# Side-chain changes in a minibinder against a MarR-type domain

The target is an HTH marR-type domain-containing protein from unclassified Eubacteriales.

Target sequence: MIKESSTLNELLVKNFKDILRTEEKVLNNKEETKELSMNEIHTLEIIGIDGQQIMSDISRKLRITISTLSITISRLLKKGYIQKVKSDTDRRAIKICLTEKGIIAFKLHEQFHKEMIDAVMKELSIGEFEVIIGFLDRINKFFSNKYKLS

Starting binder: MSKIVQELIKIMREFLKEVREQTGGNSGTIKAIVKVLALILYEVRHNPRAFDDDDDDDDDEFFKALIKVINYFKKKKK

Predicted structure:
């Protein structure tokens, strides 16, 4: 009671960690993703299926150093999940995109996200669902106003 | 941890306190809401390496993820 906010924080952190552990178990149980670390699959997610990205953009989005990213990129290249693409207009920039193998892994990871959301939502009462929707509207308005979105 | 994620967590904590007050501390409802909040946090974080990272340079990825989650929940009516 005295530390209600501390207890709620502990419960939030526990559930966040449980989601991470579940993600790792799912990745380890599928042939298409079992050789990938958590960092590697999240790197595929940042690269995405719709384009080509340079190392500095990827490292910024992942919030890691370029030297740390280089290790991950080297492993993903060796495993065949990504490929390097050269630009005719900017020969000093190495662009990275997913291979077909990488796209399959990306899509399986996206399916995990959808299934996890569906599983959590399935356990909500109608009243609890409405409370969540109200919260989502509140955070959308808060961040839109503060950061001038939309 | 980035500043914008820290702000989201603060808002989540305030929201959880409101839910606890409105439900009289109903444990089942609190646990259900916390699972959803943890899932939102998981979906909007992009693998931060250190808690001391205050760099907010990639706010666009946070907002893209947040909007995707909001739209997904609104689309999934009970």
């Amino acid at each position: 009671m005295i530390k209600e906010s501390s207890t709620l924080n502990e419960l939030l952190v526990k559930n966040f960690k449980d989601i991470l552990r579940t993600e790792e178990k799912v990745l380890n149980n599928k042939e298409e993703t079992k050789e990938l670390s958590m960092n590697e699959i999240h790197t595929l997610e940042i690269i995405g299926i719709d384009g080509q990205q340079i190392m500095s953009d990827i490292s910024r989005k992942l919030r890691i150093t370029i030297s740390t990213l280089s290790i991950t990129i080297s492993r993903l290249l060796k495993k065949g999940y990504i490929q390097k693409v050269k630009s005719d207009t900017d020969r000093r920039a190495i662009k990275i995109c997913l291979t077909e193998k990488g796209i399959i892994a990306f899509k399986l990871h996206e399916q995990f996200h959808k299934e996890m959301i569906d599983a959590v939502m399935k356990e909500l009462s109608i009243g609890e669902f409405e409370v969540i929707i109200g919260f989502l509207d509140r955070i959308n308005k808060f961040f839109s106003n503060k950061y001038k979105l939309s | 941890m980035s500043k914008i994620v820290q702000e989201l967590i603060k808002i989540m904590r305030e929201f959880l306190k409101e839910v606890r007050e409105q439900t009289g501390g109903n444990s089942g409802t609190i646990k259900a809401i916390v699972k959803v909040l943890a899932l939102i946090l998981y979906e909007v974080r992009h693998n931060p390496r250190a808690f001391d990272d205050d760099d907010d340079d990639d706010d666009d990825e946070f907002f893209k993820a947040l909007i995707k989650v909001i739209n997904y929940f609104k689309k999934k009516k009970k």

Every structure and every verdict on binding here comes from prediction, not from measurement.

## Trial 1: L16K

Leu16, in the binder's first helix, rests against the target's Leu8. Our calculations indicate that L16K strongly disfavors complex formation. The variant has no reliable docked structure, and the likely cause is a charged side chain intruding where two leucines met.

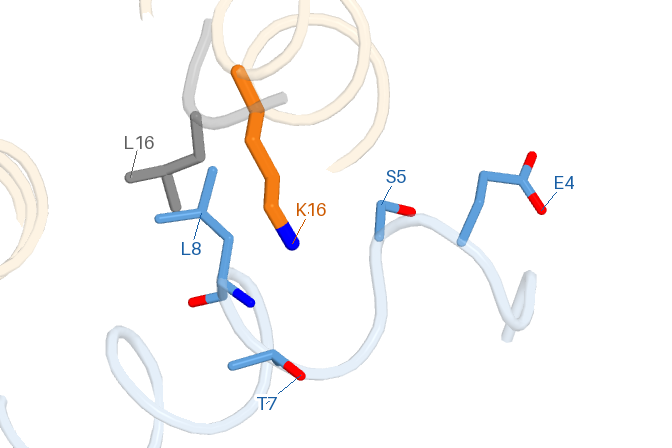
L16K near the target's Glu4, Ser5 and Leu8, with the old side chain in gray, the new one in orange and target residues in blue. These views use one predicted model apiece and draw its polar contacts as dashes; only those that persist from model to model count as bonds in the text.

## Trial 2: L41K

Leu41, in the binder's second helix, lies against the target's Phe16. Compared with the parent sequence, the L41K variant is predicted to bind much more weakly. It cannot be placed on the target with confidence. Lysine probably pays too much to shed water in a spot that suits a nonpolar side chain.

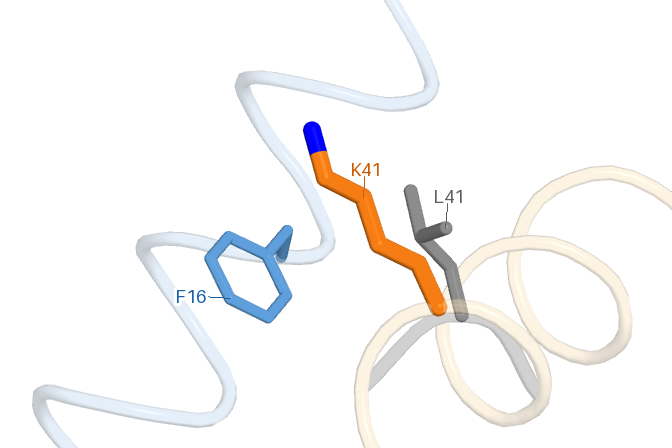
L41K beside the target's Phe16.

## Trial 3: A32R

Ala32, in the binder's second helix, only grazes the target's Leu124 and Glu128. With the parent sequence as reference, A32R is predicted to be better, and it is carried forward. Arg32 lies along the target's Glu123 and Glu128 and forms a salt bridge with the latter, while the binder's His46 picks up contacts with the target's His42 and Glu45. A long, positive side chain seems to exploit an acidic patch that alanine could hardly reach.

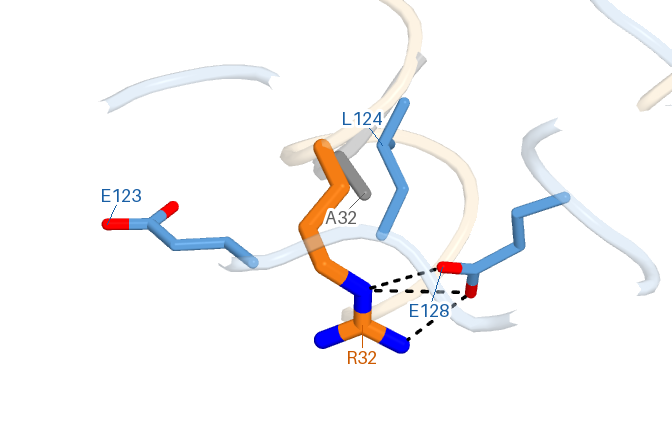
A32R with the target's Glu123, Leu124 and Glu128.

## Trial 4: K35M

Lys35, in the binder's second helix, forms a salt bridge with the target's Glu123. Following K35M, predicted binding is greatly reduced. Met35 settles against the target's Ile19 and Val120, and elsewhere the binder's Phe62 loses the target's Phe143. The new nonpolar contacts apparently cannot repay the lost charge pair.

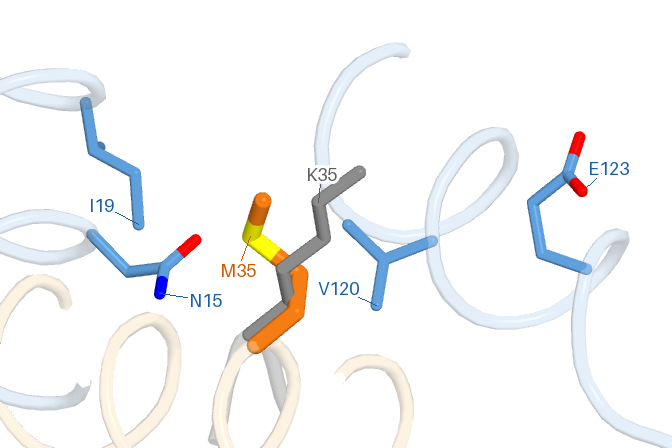
K35M with the target's Ile19, Val120 and Glu123.

## Trial 5: K74L

Lys74, in the binder's third helix, touches the target's Ile133 and pairs with its Asp137. The calculations indicate that K74L disfavors complex formation. Leu74 keeps no lasting hold on the target, and the neighboring binder residue Phe73 loses the target's Ile117. Lysine probably fits because it offers both a hydrocarbon stem for the isoleucine and a charged tip for the aspartate.

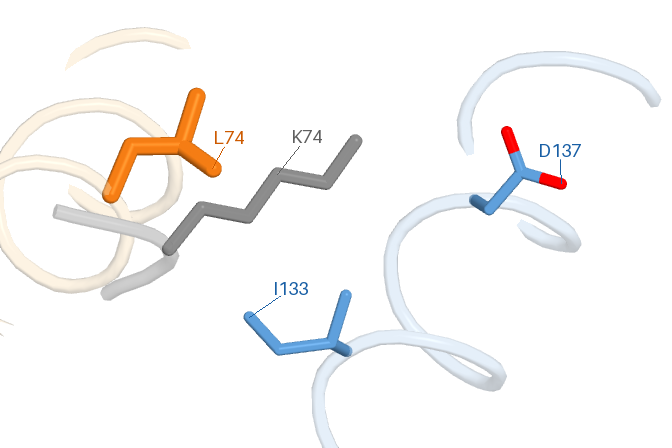
K74L with the target's Ile133 and Asp137.

## Trial 6: F15P

Phe15, in the binder's first helix, sits against the target's Val131 and Phe135. The F15P variant is expected to bind far more weakly than the parent sequence. No dependable complex emerges. Proline removes the aromatic ring and cannot donate a helical backbone hydrogen bond, and either loss could be responsible.

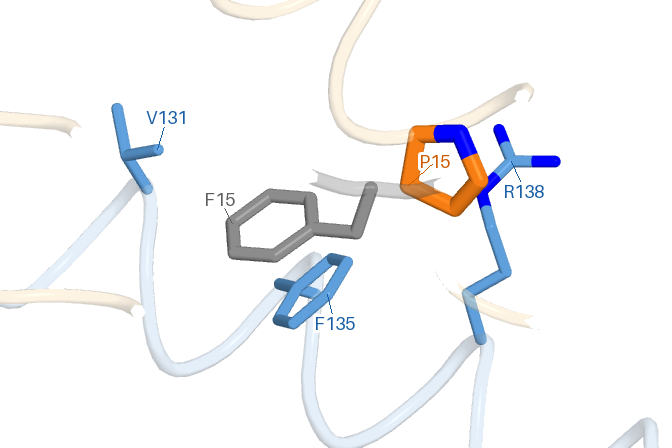
F15P with the target's Val131, Phe135 and Arg138.

## Trial 7: E18L

Glu18, in the binder's first helix, makes a salt bridge with the target's Arg138. Set against the parent sequence, E18L is predicted to be worse. Leu18 finds no consistent partner, which suggests that this position contributes through its negative charge.

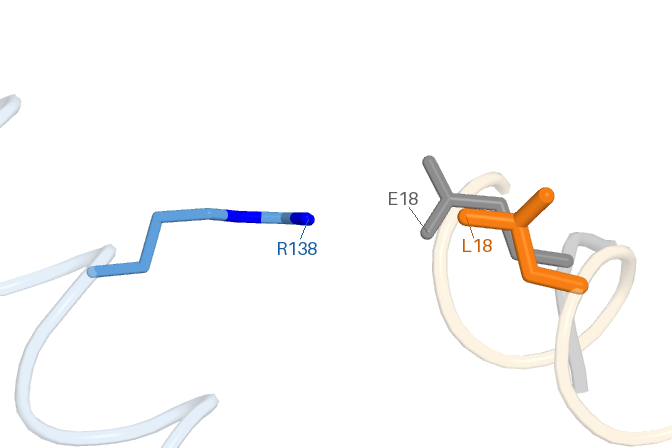
E18L beside the target's Arg138.

## Trial 8: K77Y

Lys77, in the binder's C-terminal tail, touches the target's Phe129. Following K77Y, modelled binding is reduced. Tyr77 touches the same phenylalanine, so the contacts leave the decline unexplained.

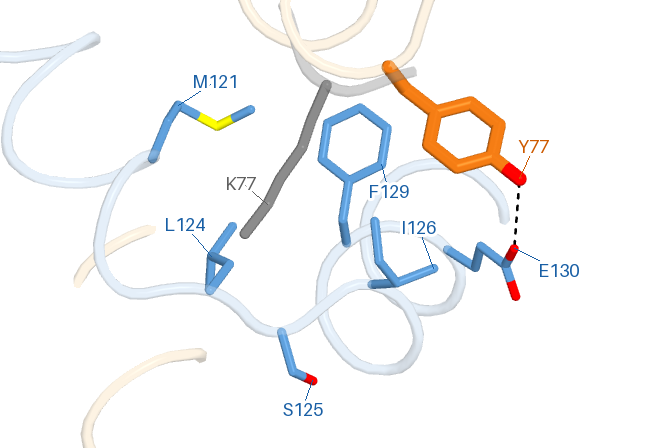
K77Y with the target's Phe129 and nearby residues, including Met121 and Glu130.

## Trial 9: Y42Q

Tyr42, in the binder's second helix, nestles among the target's Phe16, Ile19, Leu20, Glu23, Phe112 and His113, and hydrogen-bonds to Glu23. Our calculations indicate that Y42Q heavily disfavors complex formation. Gln42 retains the hydrogen bond and the contact with Phe16 but gives up the rest. The ring's broad packing thus appears to matter more than the polar link.

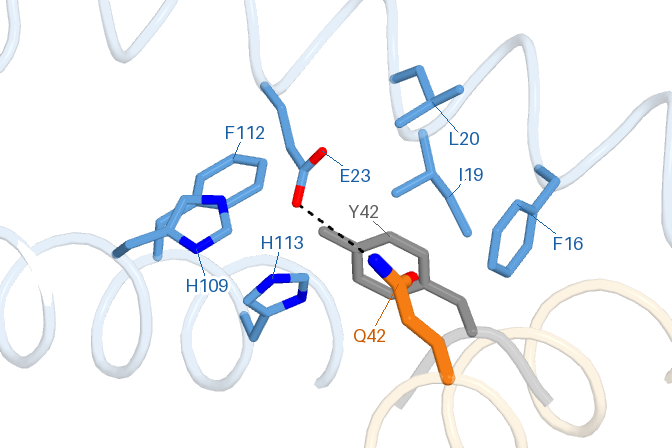
Y42Q among the target's Phe16, Ile19, Leu20, Glu23, Phe112 and His113.

## Trial 10: A38I

Ala38, in the binder's second helix, fits against the target's Asn15 and Phe16. Relative to the parent sequence, the A38I variant is predicted to bind much more weakly. Its placement on the target becomes uncertain. The helices probably approach too closely here to admit a branched side chain.

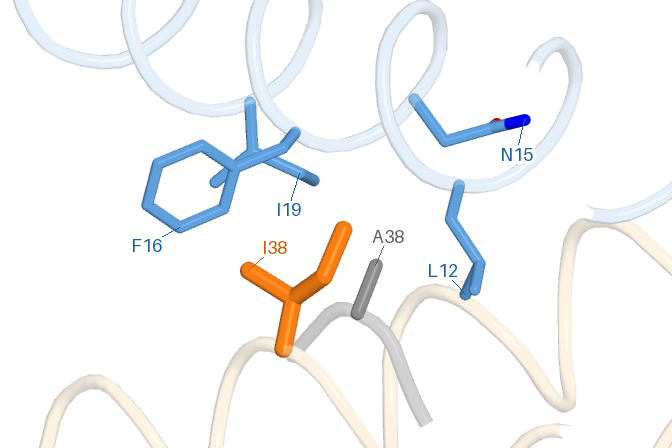
A38I with the target's Leu12, Asn15, Phe16 and Ile19.

## Trial 11: I70T

Ile70, in the binder's third helix, contacts the target's Leu136. Judged against the parent sequence, I70T is predicted to be better, and it joins A32R in the new parent. Thr70 hydrogen-bonds to the target's Asn140, while the binder's Ile40 now meets Leu136. Threonine keeps a branched shape and adds a hydroxyl, which plausibly suits this boundary between nonpolar and polar surface. Other contacts shift too, including a new salt bridge from the binder's Asp57 to the target's Arg63, so the hydrogen bond may not be the whole explanation.

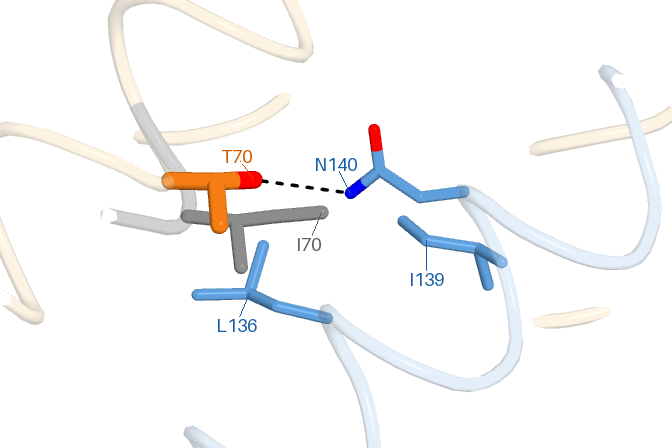
I70T with the target's Leu136, Ile139 and Asn140.

## Trial 12: I4P

Ile4, early in the binder's first helix, leans on the target's Phe143 and Tyr147. Following I4P, predicted binding is sharply reduced. No trustworthy binding arrangement is found. Proline may cover these aromatic rings poorly, disturb the start of the helix, or both.

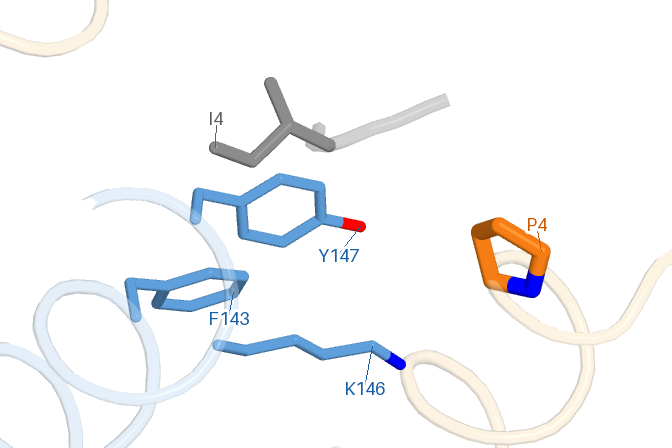
I4P, with the variant overlaid on the earlier design's pose, near the target's Phe143, Lys146 and Tyr147.

## Trial 13: K77R

In the current parent sequence, the binder's Lys77 has no persistent target contact. The calculations indicate that K77R is roughly neutral toward complex formation, and lysine stays. Arg77 reaches the target's Phe129 as the binder's Lys78 lets go of it, possibly an even trade. Since tyrosine also touches that ring, contact with Phe129 from this position seems to offer little.

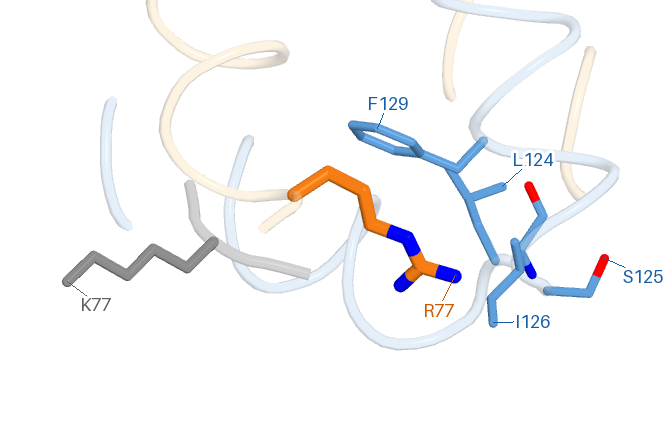
K77R with the target's Leu124, Ser125, Ile126 and Phe129.

## Trial 14: D55Q

Asp55, in the binder's acidic loop, has no stable partner on the target. The D55Q variant and the parent sequence are predicted to bind about equally, so the change is not kept. Gln55 is likewise unengaged, and the charge here probably matters little to the interface.

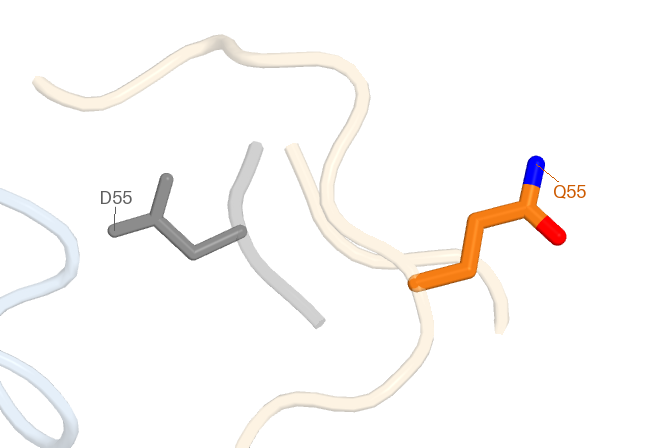
D55Q, with the old binder overlaid on the new pose and no target residue near enough to draw.

## Trial 15: L66S

Leu66, in the binder's third helix, lies against the target's Ile139 and Asn140. With the parent sequence as reference, L66S is predicted to be far worse. Ser66 hydrogen-bonds to Asn140 but leaves Ile139, and the binder's Ile4 and Glu7 both lose the target's Tyr147. Leucine's bulk probably supports this whole end of the interface, so a hydrogen bond like that of the binder's Thr70 is no substitute.

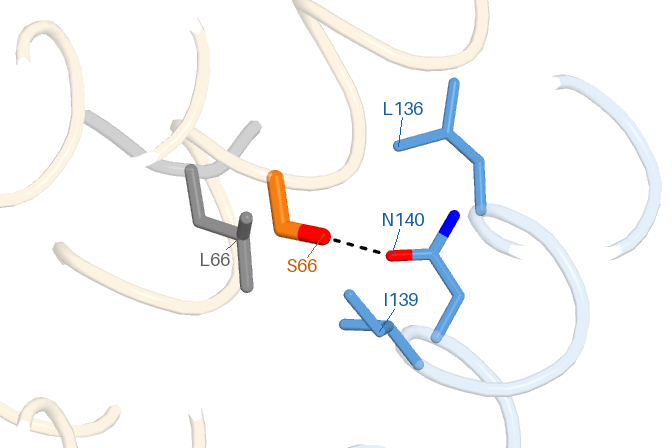
L66S with the target's Leu136, Ile139 and Asn140.

## Trial 16: Y42F

The binder's Tyr42 fills the site around the target's Phe16, Ile19, Leu20, Phe112 and His113, with its hydroxyl bonded to Glu23. Following Y42F, predicted binding is essentially unaltered, and tyrosine is retained. Phe42 loses the hydrogen bond but preserves the packing. Together with Y42Q, this points to the ring as the important part and the hydroxyl as dispensable.

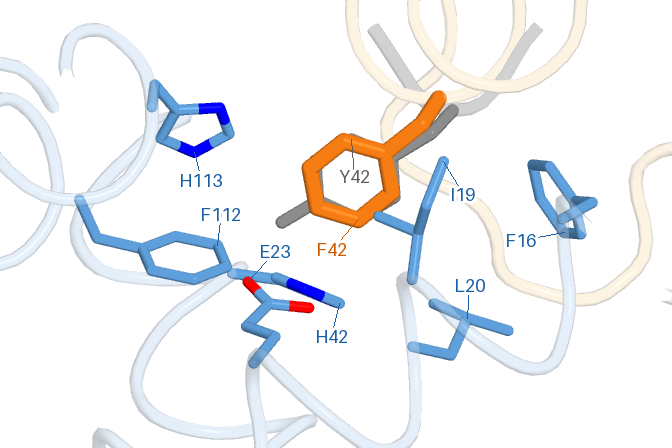
Y42F among the target's Phe16, Ile19, Leu20, Glu23, Phe112 and His113.

## Trial 17: A38Y

The binder's Ala38 sits close against the target's Asn15 and Phe16. Our calculations indicate that A38Y strongly disfavors complex formation. As with isoleucine, no reliable complex is obtained. That aliphatic and aromatic replacements fare alike suggests a shortage of room.

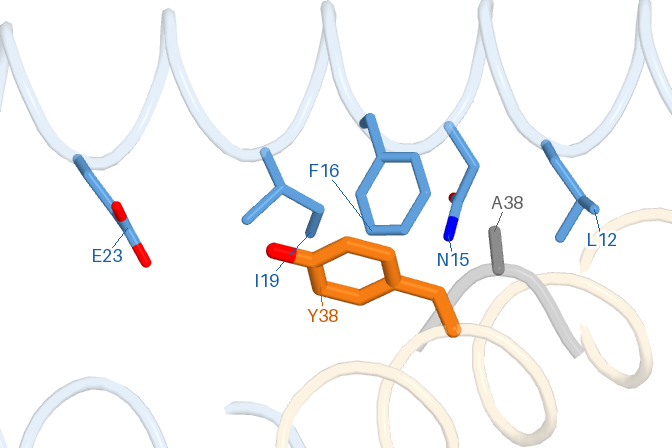
A38Y with the target's Leu12, Asn15, Phe16, Ile19 and Glu23.

## Trial 18: K68R

Lys68, in the binder's third helix, forms a salt bridge with the target's Glu110. The K68R variant is expected to bind about as well as the parent sequence, which remains in place. Arg68 makes no enduring target contact, so this salt bridge seems to contribute little.

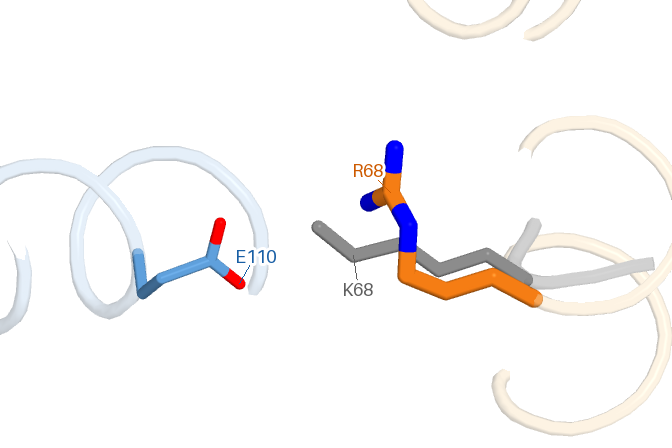
K68R beside the target's Glu110.

## Trial 19: I9K

Ile9, in the binder's first helix, just brushes the target's Asn9 and Leu12. Measured against the parent sequence in the calculations, I9K is far worse. The variant cannot be docked with confidence. Such slight contacts do not explain the result, though isoleucine may help hold the binder's own fold together.

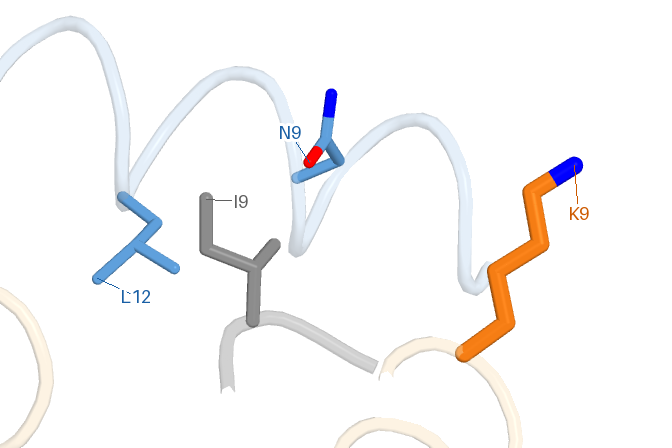
I9K, with the variant overlaid on the earlier design's pose, near the target's Asn9 and Leu12.

## The resulting design

The best design combines A32R and I70T. It is predicted to bind far better than the starting binder, and its interface is modelled with confidence.

Final sequence: MSKIVQELIKIMREFLKEVREQTGGNSGTIKRIVKVLALILYEVRHNPRAFDDDDDDDDDEFFKALIKVTNYFKKKKK

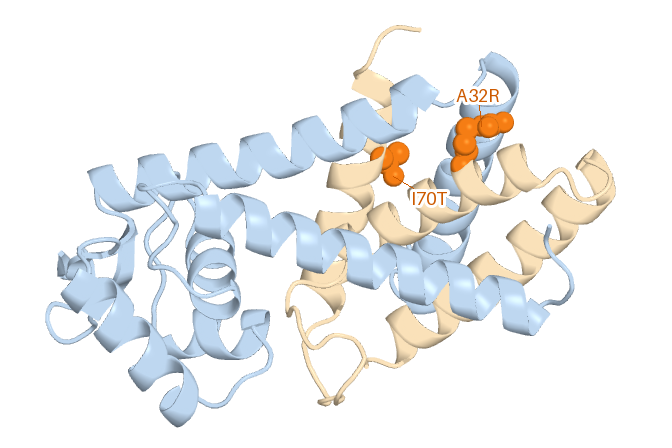
The whole final complex, with the target in pale blue, the binder in pale orange and the side chains that differ from the start as orange spheres.

## What this target wants from a binder

The predictions favor nonpolar side chains against the target's hydrophobic helical surfaces. In the binder, Leu16 meets the target's Leu8, Leu41 its Phe16, and Leu66 its Ile139. The binder's Ile4 and Phe15 cover the target's Phe143 and Phe135, although proline replacements cannot separate packing from backbone effects. Binder position 42 calls for an aromatic ring, either tyrosine or phenylalanine, while position 38 does best with the small alanine.

Around this core, the predictions favor matched polar partners: the binder's Arg32 with the target's Glu128, Lys35 with Glu123, Lys74 with Asp137, Glu18 with Arg138, and Thr70 with Asn140. Binder positions 55, 68 and 77 accept the conservative changes tried, without predicted gain.

The calculations argue against lysine at binder positions 9, 16 and 41, proline at 4 and 15, bulk at 38 and tyrosine at 77. They also discourage trading the salt bridges at 18, 35 and 74 for nonpolar side chains, or giving up the packing at 42 and 66 for a hydrogen bond alone.